# Fitting a minibinder to a PilZ-like pilus assembly protein

The surface to keep in mind was a single helix and a few neighbouring loop residues on a PilZ-like type IV pilus assembly protein from Cystobacterineae. Along that helix, valine, leucine and alanine lay among charged side chains, most of them acidic. Our binder had 69 residues and two main helices.

The target sequence: MAENKISPASGAEERRESPRVPMRFLVRRAGSEAGFEAYEGDLSLGGCALRGGSLEGGAQVELRLLLPSAPDELRVNGEVLQVTRGEPGVAVRVRFVNLSVEEELAIARHLDDLELTRPQR

The starting binder: QPAGLTPAERRARRRRAREYAEEIVRQVKAGKKEEDWTKPEGFTEDEIRELYRPYFAILIRYRRRAARQ

Computed backbone of the complex, before any changes:
């Protein structure tokens, strides 16, 4: 029953059905002429959690994901579900919307690649 | 259960499992019922579940979307 084999660094086995991996995201408001801004965050199959910035709940965004296993950046759309302001700062939860099958597979492939190297153990 | 694996064999099994999972995702998107999905060759159900857990999450989502129709 190897369901919840998480690194001891976290200690908890609560999760949302998906692994999460740290990465940097390029994000901007949908339809904006502004350049993309970089965010640190965590990727999951259905979305990401971003740290910082000025995005607001309900905002539609464009994201660019630089996945090591992909030859080109992955361009996806998202919706900000929640913004939590406080300590240790701003946390922004984003849901990916209207992903194509190829986009979902690319994300899954990246997550699976990290699982492949994770069980060093 | 993958007993007696070399690292090369483990990588090859993982690659094949990944390819299989991607094909199943495409079949599900195309509307194929589970009874018609391509069957994996050389893997048990337990091995498939362990090898591509993230891909099962995709399959579940597509099944839920299709069922909402």
């Amino acid at each position: 029953m190897a369901e919840n084999k998480i690194s001891p660094a976290s200690g908890a086995e609560e999760r949302r059905e998906s692994p999460r991996v740290p990465m940097r995201f390029l994000v901007r408001r949908a339809g904006s002429e502004a350049g993309f801004e970089a965010y640190e965050g965590d990727l999951s199959l259905g979305g990401c959690a971003l740290r910082g910035g000025s995005l607001e709940g309900g905002a539609q965004v464009e994201l660019r994901l630089l996945l090591p296993s992909a030859p080109d950046e992955l361009r996806v759309n998202g919706e900000v579900l929640q913004v939590t302001r406080g300590e240790p700062g701003v946390a922004v939860r984003v849901r990916f919307v209207n992903l194509s099958v190829e986009e979902e597979l690319a994300i899954a492939r990246h997550l699976d690649d990290l699982e492949l190297t994770r069980p060093q153990r | 259960q993958p007993a007696g694996l070399t690292p090369a064999e483990r990588r090859a099994r993982r690659r094949r499992a990944r390819e299989y999972a991607e094909e199943i995702v495409r079949q599900v998107k195309a509307g194929k019922k589970e009874e018609d999905w391509t069957k994996p060759e050389g893997f048990t159900e337990d091995e498939i579940r362990e090898l591509y857990r993230p891909y099962f999450a995709i399959l579940i989502r597509y099944r839920r979307r299709a069922a909402r129709q």

Every structure and every verdict on binding that follows was computed, and none was measured. A script chose the edits, and each mutant was built on and compared with the best design so far, which I'll call the template.

## E22D

First, binder E22 in helix 1 was shortened by one carbon. The starting design had no reliable placement on the target, so its residues had no known partners. The mutant was expected to be a weaker binder. It had no reliable placement either, leaving the reason open.

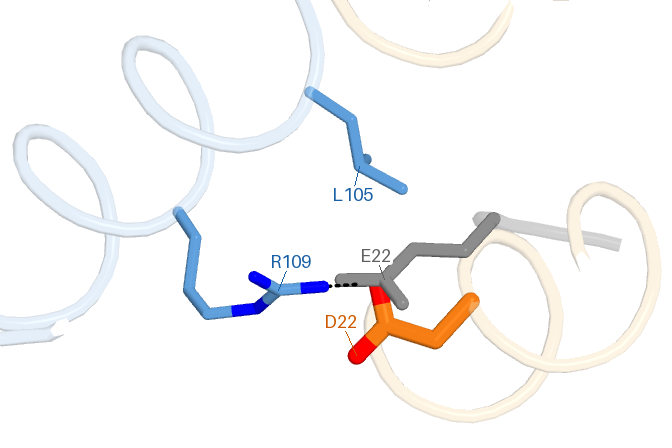
E22D near target L105 and R109, with the old side chain gray, the new one orange and target residues blue. In every panel, a dashed line is a polar contact in that particular model; a bond that most other predictions lack is treated as absent in the text.

## K29E + P54A + I58L

These edits reversed a charge in helix 1 and exchanged two nonpolar residues in helix 2. Weaker binding was predicted, with no trustworthy contacts to explain it.

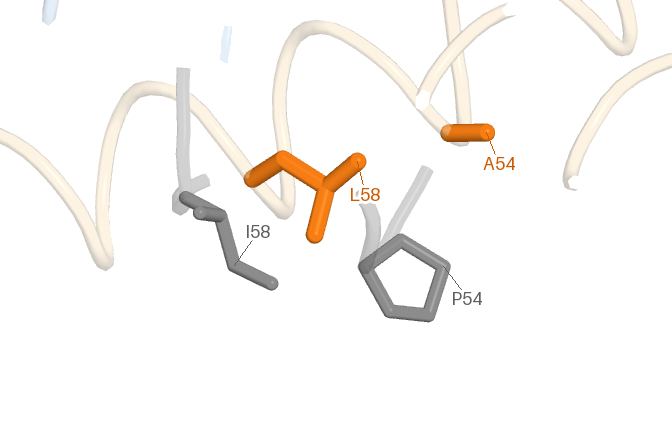
I58L and P54A, with no target residue close enough to draw.

## R18W

Next, an arginine in binder helix 1 became a bulky tryptophan. The expectation was a weaker binder, and its position on the target remained uncertain.

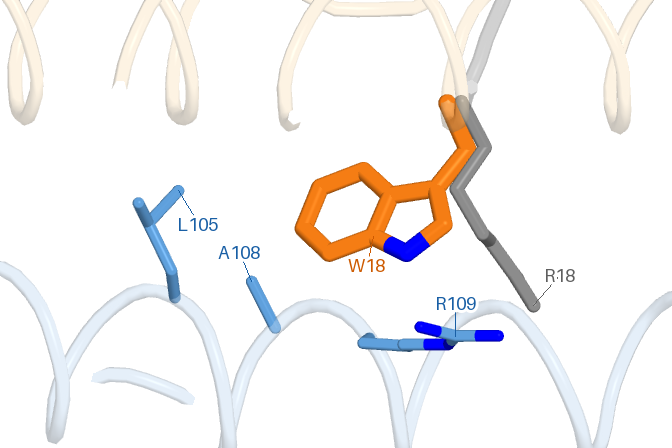
R18W beside target L105, A108 and R109.

## Q1S + A21V

Serine replaced the binder's first residue, and valine added bulk to helix 1. This pair was expected to bind more weakly, again without a dependable structure to say why.

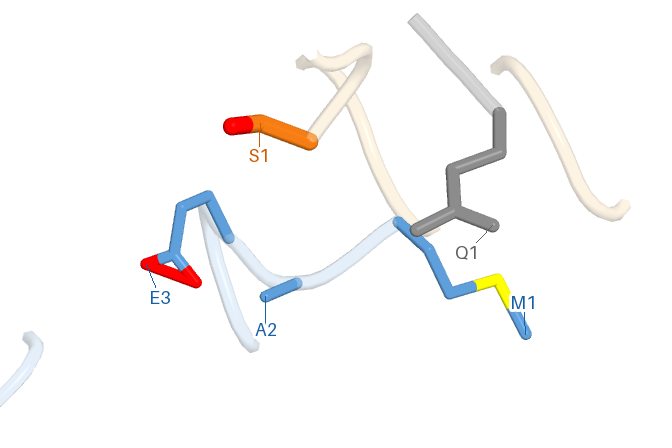
Q1S beside target M1, A2 and E3.

## E22A + E50D + Y62P

Here helix 1 lost an acid, while helix 2 received a shorter acid and a proline. The prediction was a weaker binder. Proline can disrupt a helix, but no reliable contacts singled out any edit.

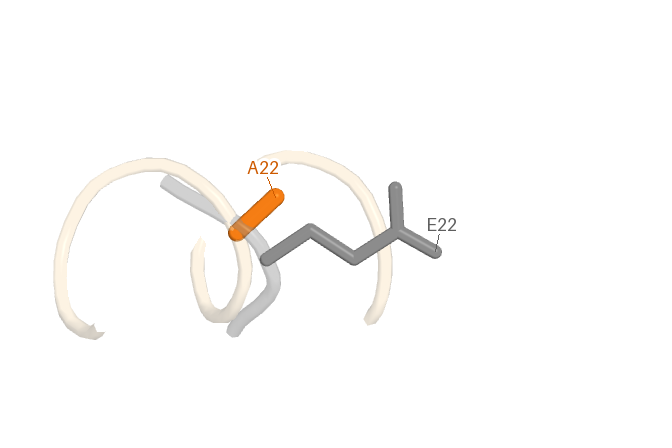
E22A, with no target residue close enough to draw.

## K29A

Still on the starting design, K29 in helix 1 was trimmed to alanine. This mutant was expected to be a far stronger binder, and it became the template.

Now we had a credible complex, with A29 resting against target V101. A small nonpolar side chain probably suited that valine better than a long charged one, whether the original lysine or the glutamate tried earlier.

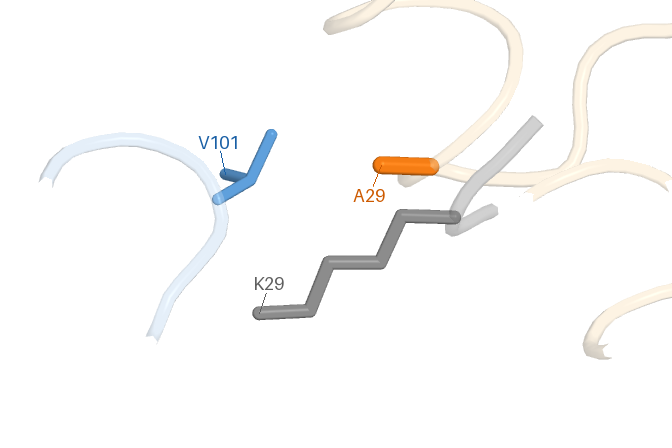
K29A beside target V101.

## K33L + A57P

Neither binder K33, in a loop, nor A57, in helix 2, had a consistent partner on the target. With leucine and proline in their places, a stronger binder was expected, and both edits were carried forward.

The binder shifted, and P57 met target L45, while L33 made no lasting contact. The proline ring against leucine offered a plausible hydrophobic gain, although neither edit was tried alone.

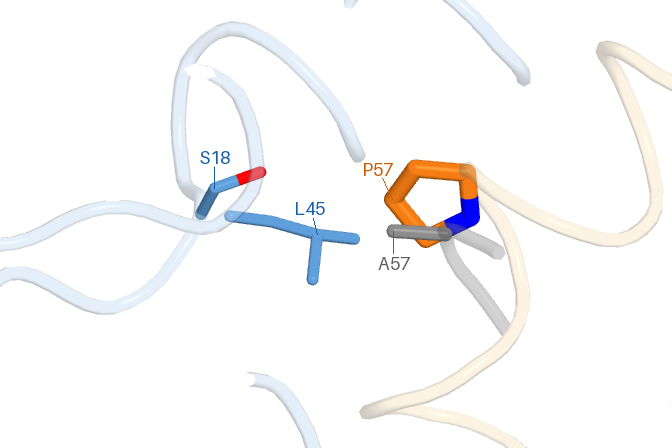
A57P with target S18 and L45, the old binder overlaid on the new pose.

## I58A

Binder I58, in helix 2, lay against target L45 and E104. Cutting it to alanine was expected to give a far weaker binder. In the shifted complex, A58 reached E104 but not L45, suggesting that this spot needed enough nonpolar bulk to span the two.

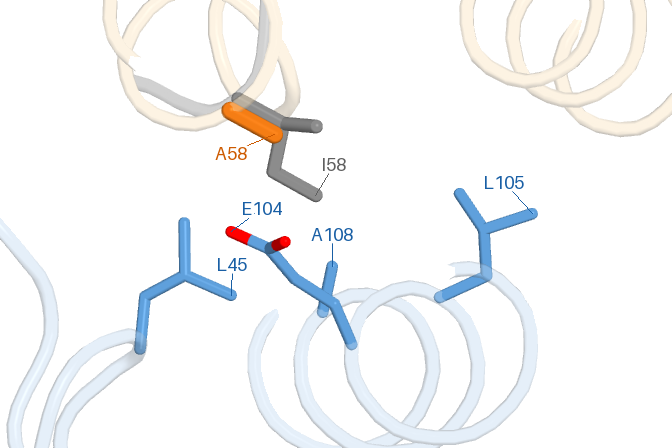
I58A among target L45, E104, L105 and A108.

## E22R

In the template, binder E22 leaned on target L105 and formed a salt bridge with R109. With arginine there, predicted binding was far weaker, and the binder lost its clear placement. The likely cause was a positive charge facing another where an attracting pair had been.

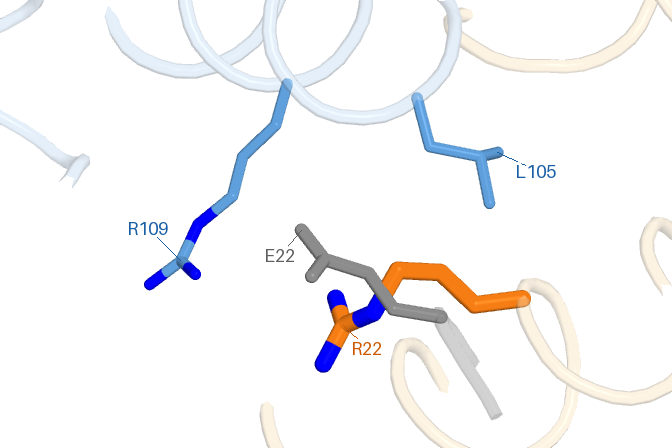
E22R beside target L105 and R109.

## Y55W

Tryptophan replaced binder Y55, whose ring on helix 2 covered target L105 and A108. The mutant was expected to be a weaker binder.

W55 touched A108 and D112 but left L105. As the binder moved, its P54 lost target D112 and its R53 gained target R16. The larger ring may have fitted the hydrophobic patch less well.

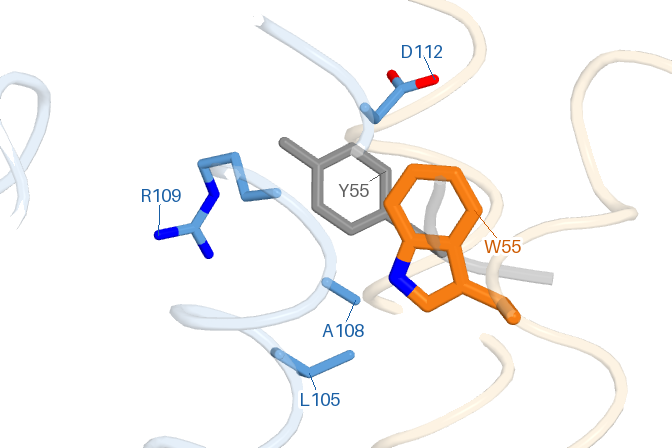
Y55W with target L105, A108, R109 and D112.

## R61Y

Further along helix 2, binder R61 made a salt bridge with target E104. Changing it to tyrosine left expected binding about the same, and the template stayed.

Y61 had no regular partner, and binder R14 lost target L116. However, the shift brought binder W37 onto target I6 and binder R53 onto target R16, which perhaps offset the losses.

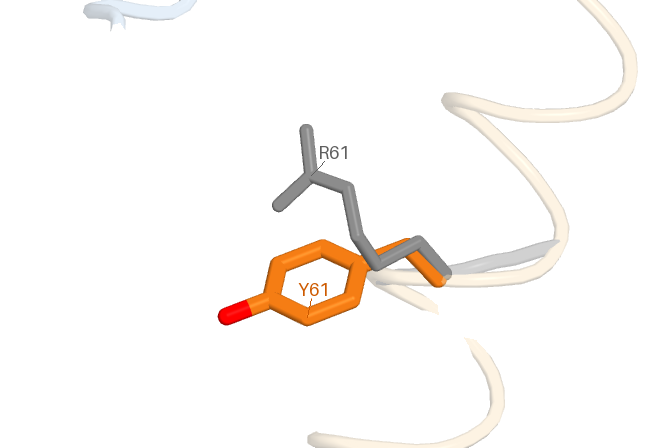
R61Y, with no target residue close enough to draw.

## E22K + R26H + Y55F

Three interface residues changed at once. Binder E22 had paired with target R109, R26 with target E102, and both had touched L105, while Y55 had covered L105 and A108. A far weaker binder was expected.

No convincing complex remained. The charge reversal at position 22 echoed E22R and might have been enough, but the other edits could have contributed.

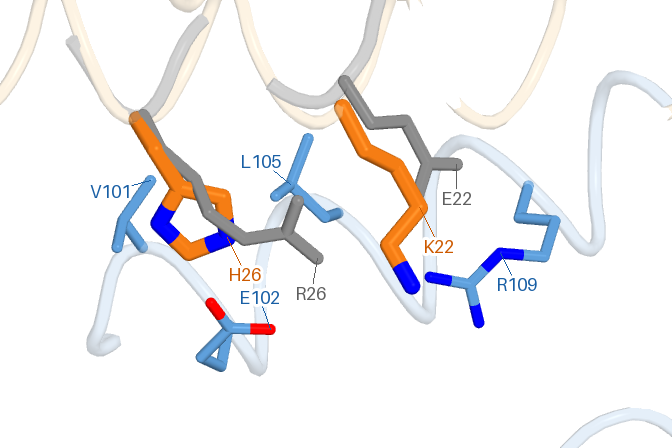
E22K and R26H with target V101, E102, L105 and R109.

## Y62K + R65E

Near the end of helix 2, binder Y62 only grazed target V101 and E104, and R65 had no stable contact. Their replacement by lysine and glutamate was expected to weaken binding.

Yet the shifted binder gained salt bridges, from K62 to target E104 and from R64 to target E14. The contacts did not explain this result.

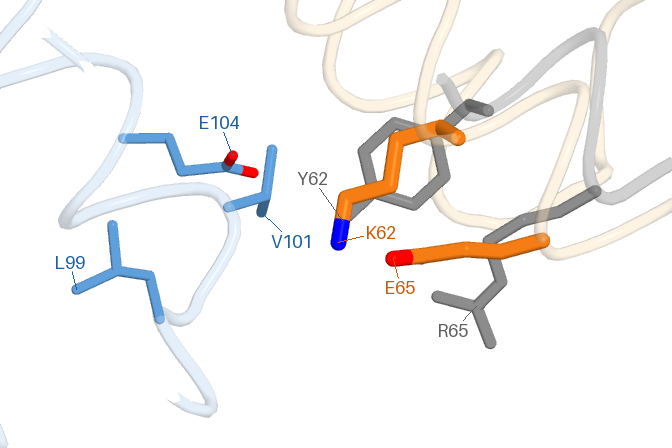
Y62K and R65E with target L99, V101 and E104.

## E22W

Back at binder E22, the partner of target L105 and R109, came a large uncharged ring. This mutant was expected to be a far weaker binder.

W22 still touched both residues, but the salt bridge was gone. Contacts rearranged elsewhere, and binder A29 parted from target V101. Bulk apparently could not stand in for the negative charge.

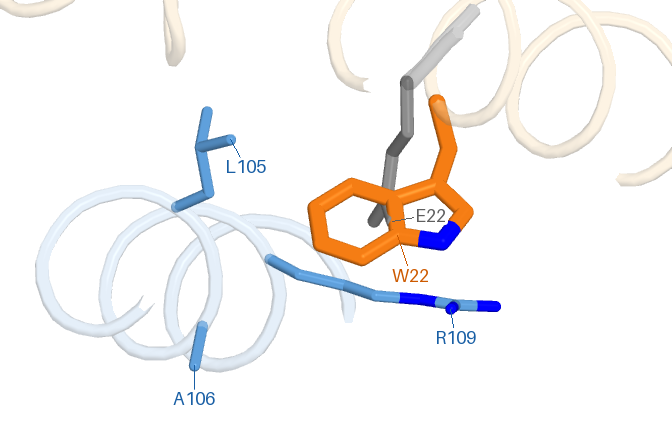
E22W beside target L105, A106 and R109.

## R14L + F56L + Y62A

Binder R14, in helix 1, had paired with target D112 and touched L116. In helix 2, F56 had rested on target E14, and Y62 had brushed V101 and E104. Together, the edits gave a weaker predicted binder.

L14 kept L116 without the salt bridge, L56 just reached target P8, and A62 had no steady partner. Binder I58 also slid from target L45 to L105. Any of these losses might have mattered.

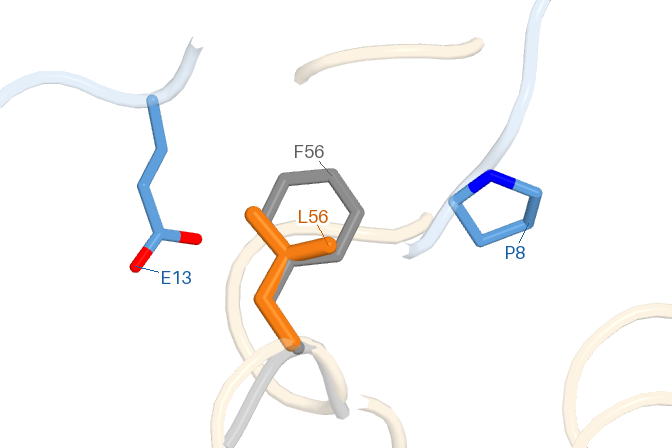
F56L with target P8 and E13, the old binder overlaid on the new pose.

## R11A + R14L + E19P

All three edits fell in helix 1, where only R14 of the three old residues consistently met the target, at D112 and L116. The mutant was expected to be a stronger binder and became the template.

After a shift, A11 sat against target L116, L14 skimmed it, and binder R15 formed a salt bridge with target D113. P19 had no lasting contact. Removing two long arginines may have let this end of the helix settle better, but no edit was isolated, and R14L had also appeared in the previous mutant.

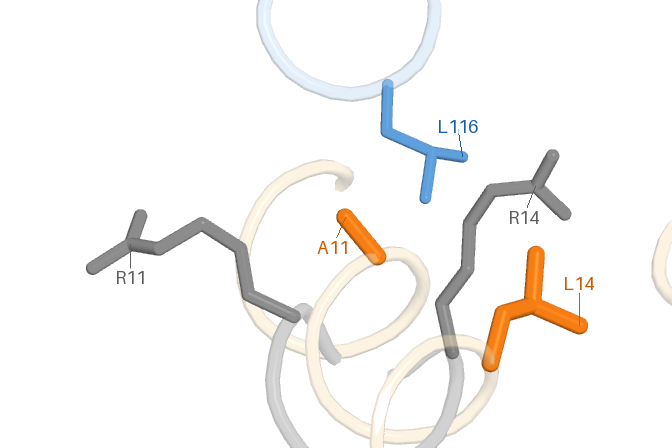
R14L and R11A with target L116, the old binder overlaid on the new pose.

## Y62L

Leucine replaced binder Y62, which still lightly touched target V101 and E104. Expected binding was essentially unchanged, so the template was kept. L62 made no regular contact, while binder I60 gained target E14. The tyrosine seemed to contribute little.

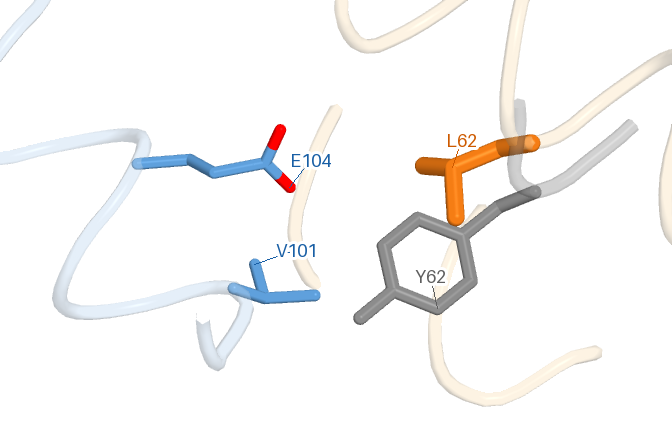
Y62L near target V101 and E104.

## R26E + Y62N

Binder R26 lay against target L105 and formed a salt bridge with E102, though it also sat near the positive R109. It became glutamate, while Y62, at the fringe of V101 and E104, became asparagine. The prediction was a far weaker binder, with no dependable placement.

Repulsion between E26 and target E102 was the likelier cause, since position 62 had tolerated leucine, but asparagine was never tested alone.

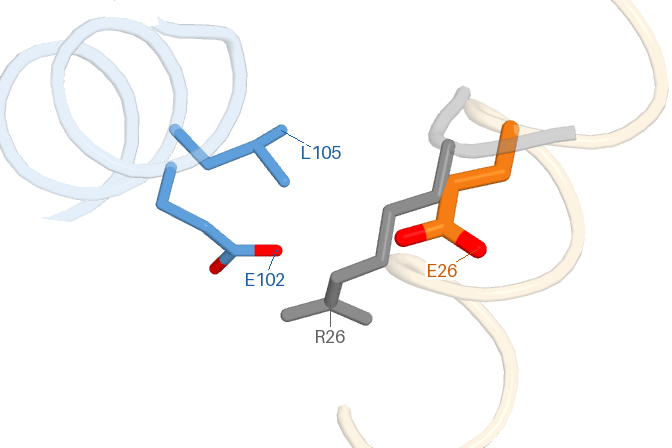
R26E with target E102 and L105.

## What this target wanted

The best design carried R11A + R14L + E19P + K29A + K33L + A57P. It had a confidently modelled interface and was expected to be a far stronger binder than the start.

Its sequence: QPAGLTPAERAARLRRARPYAEEIVRQVAAGKLEEDWTKPEGFTEDEIRELYRPYFPILIRYRRRAARQ

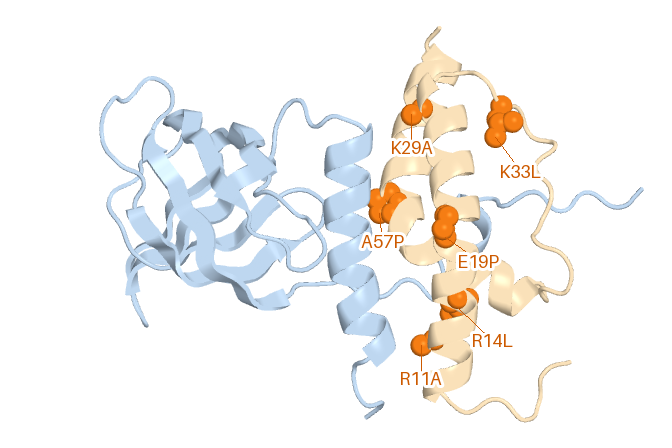
The final complex, with the target pale blue, the binder pale orange and side chains that differ from the start as orange spheres.

The predictions favored nonpolar contact along the target helix, flanked by matched charges. On binder helix 1, that meant a small alanine at 29 against target V101, the clearest single gain, with V25 on L105 and A11 on L116. They favored glutamate at 22 facing target R109 and, less directly tested, arginine at 26 facing E102. Binder R18 paired with target D112 and D113, and R15 with D113.

On helix 2, they favored tyrosine at 55 over target L105 and A108, a sizeable aliphatic side chain at 58 between L45 and E104, and probably proline at 57 against L45. Binder W37 and F56 covered target I6, while positions 61 and 62 each tolerated a substitution.

The edits to avoid, by these predictions, were removing or reversing the charge at 22, shrinking 58, enlarging 55, keeping a long charged residue at 29, and probably placing an acid at 26.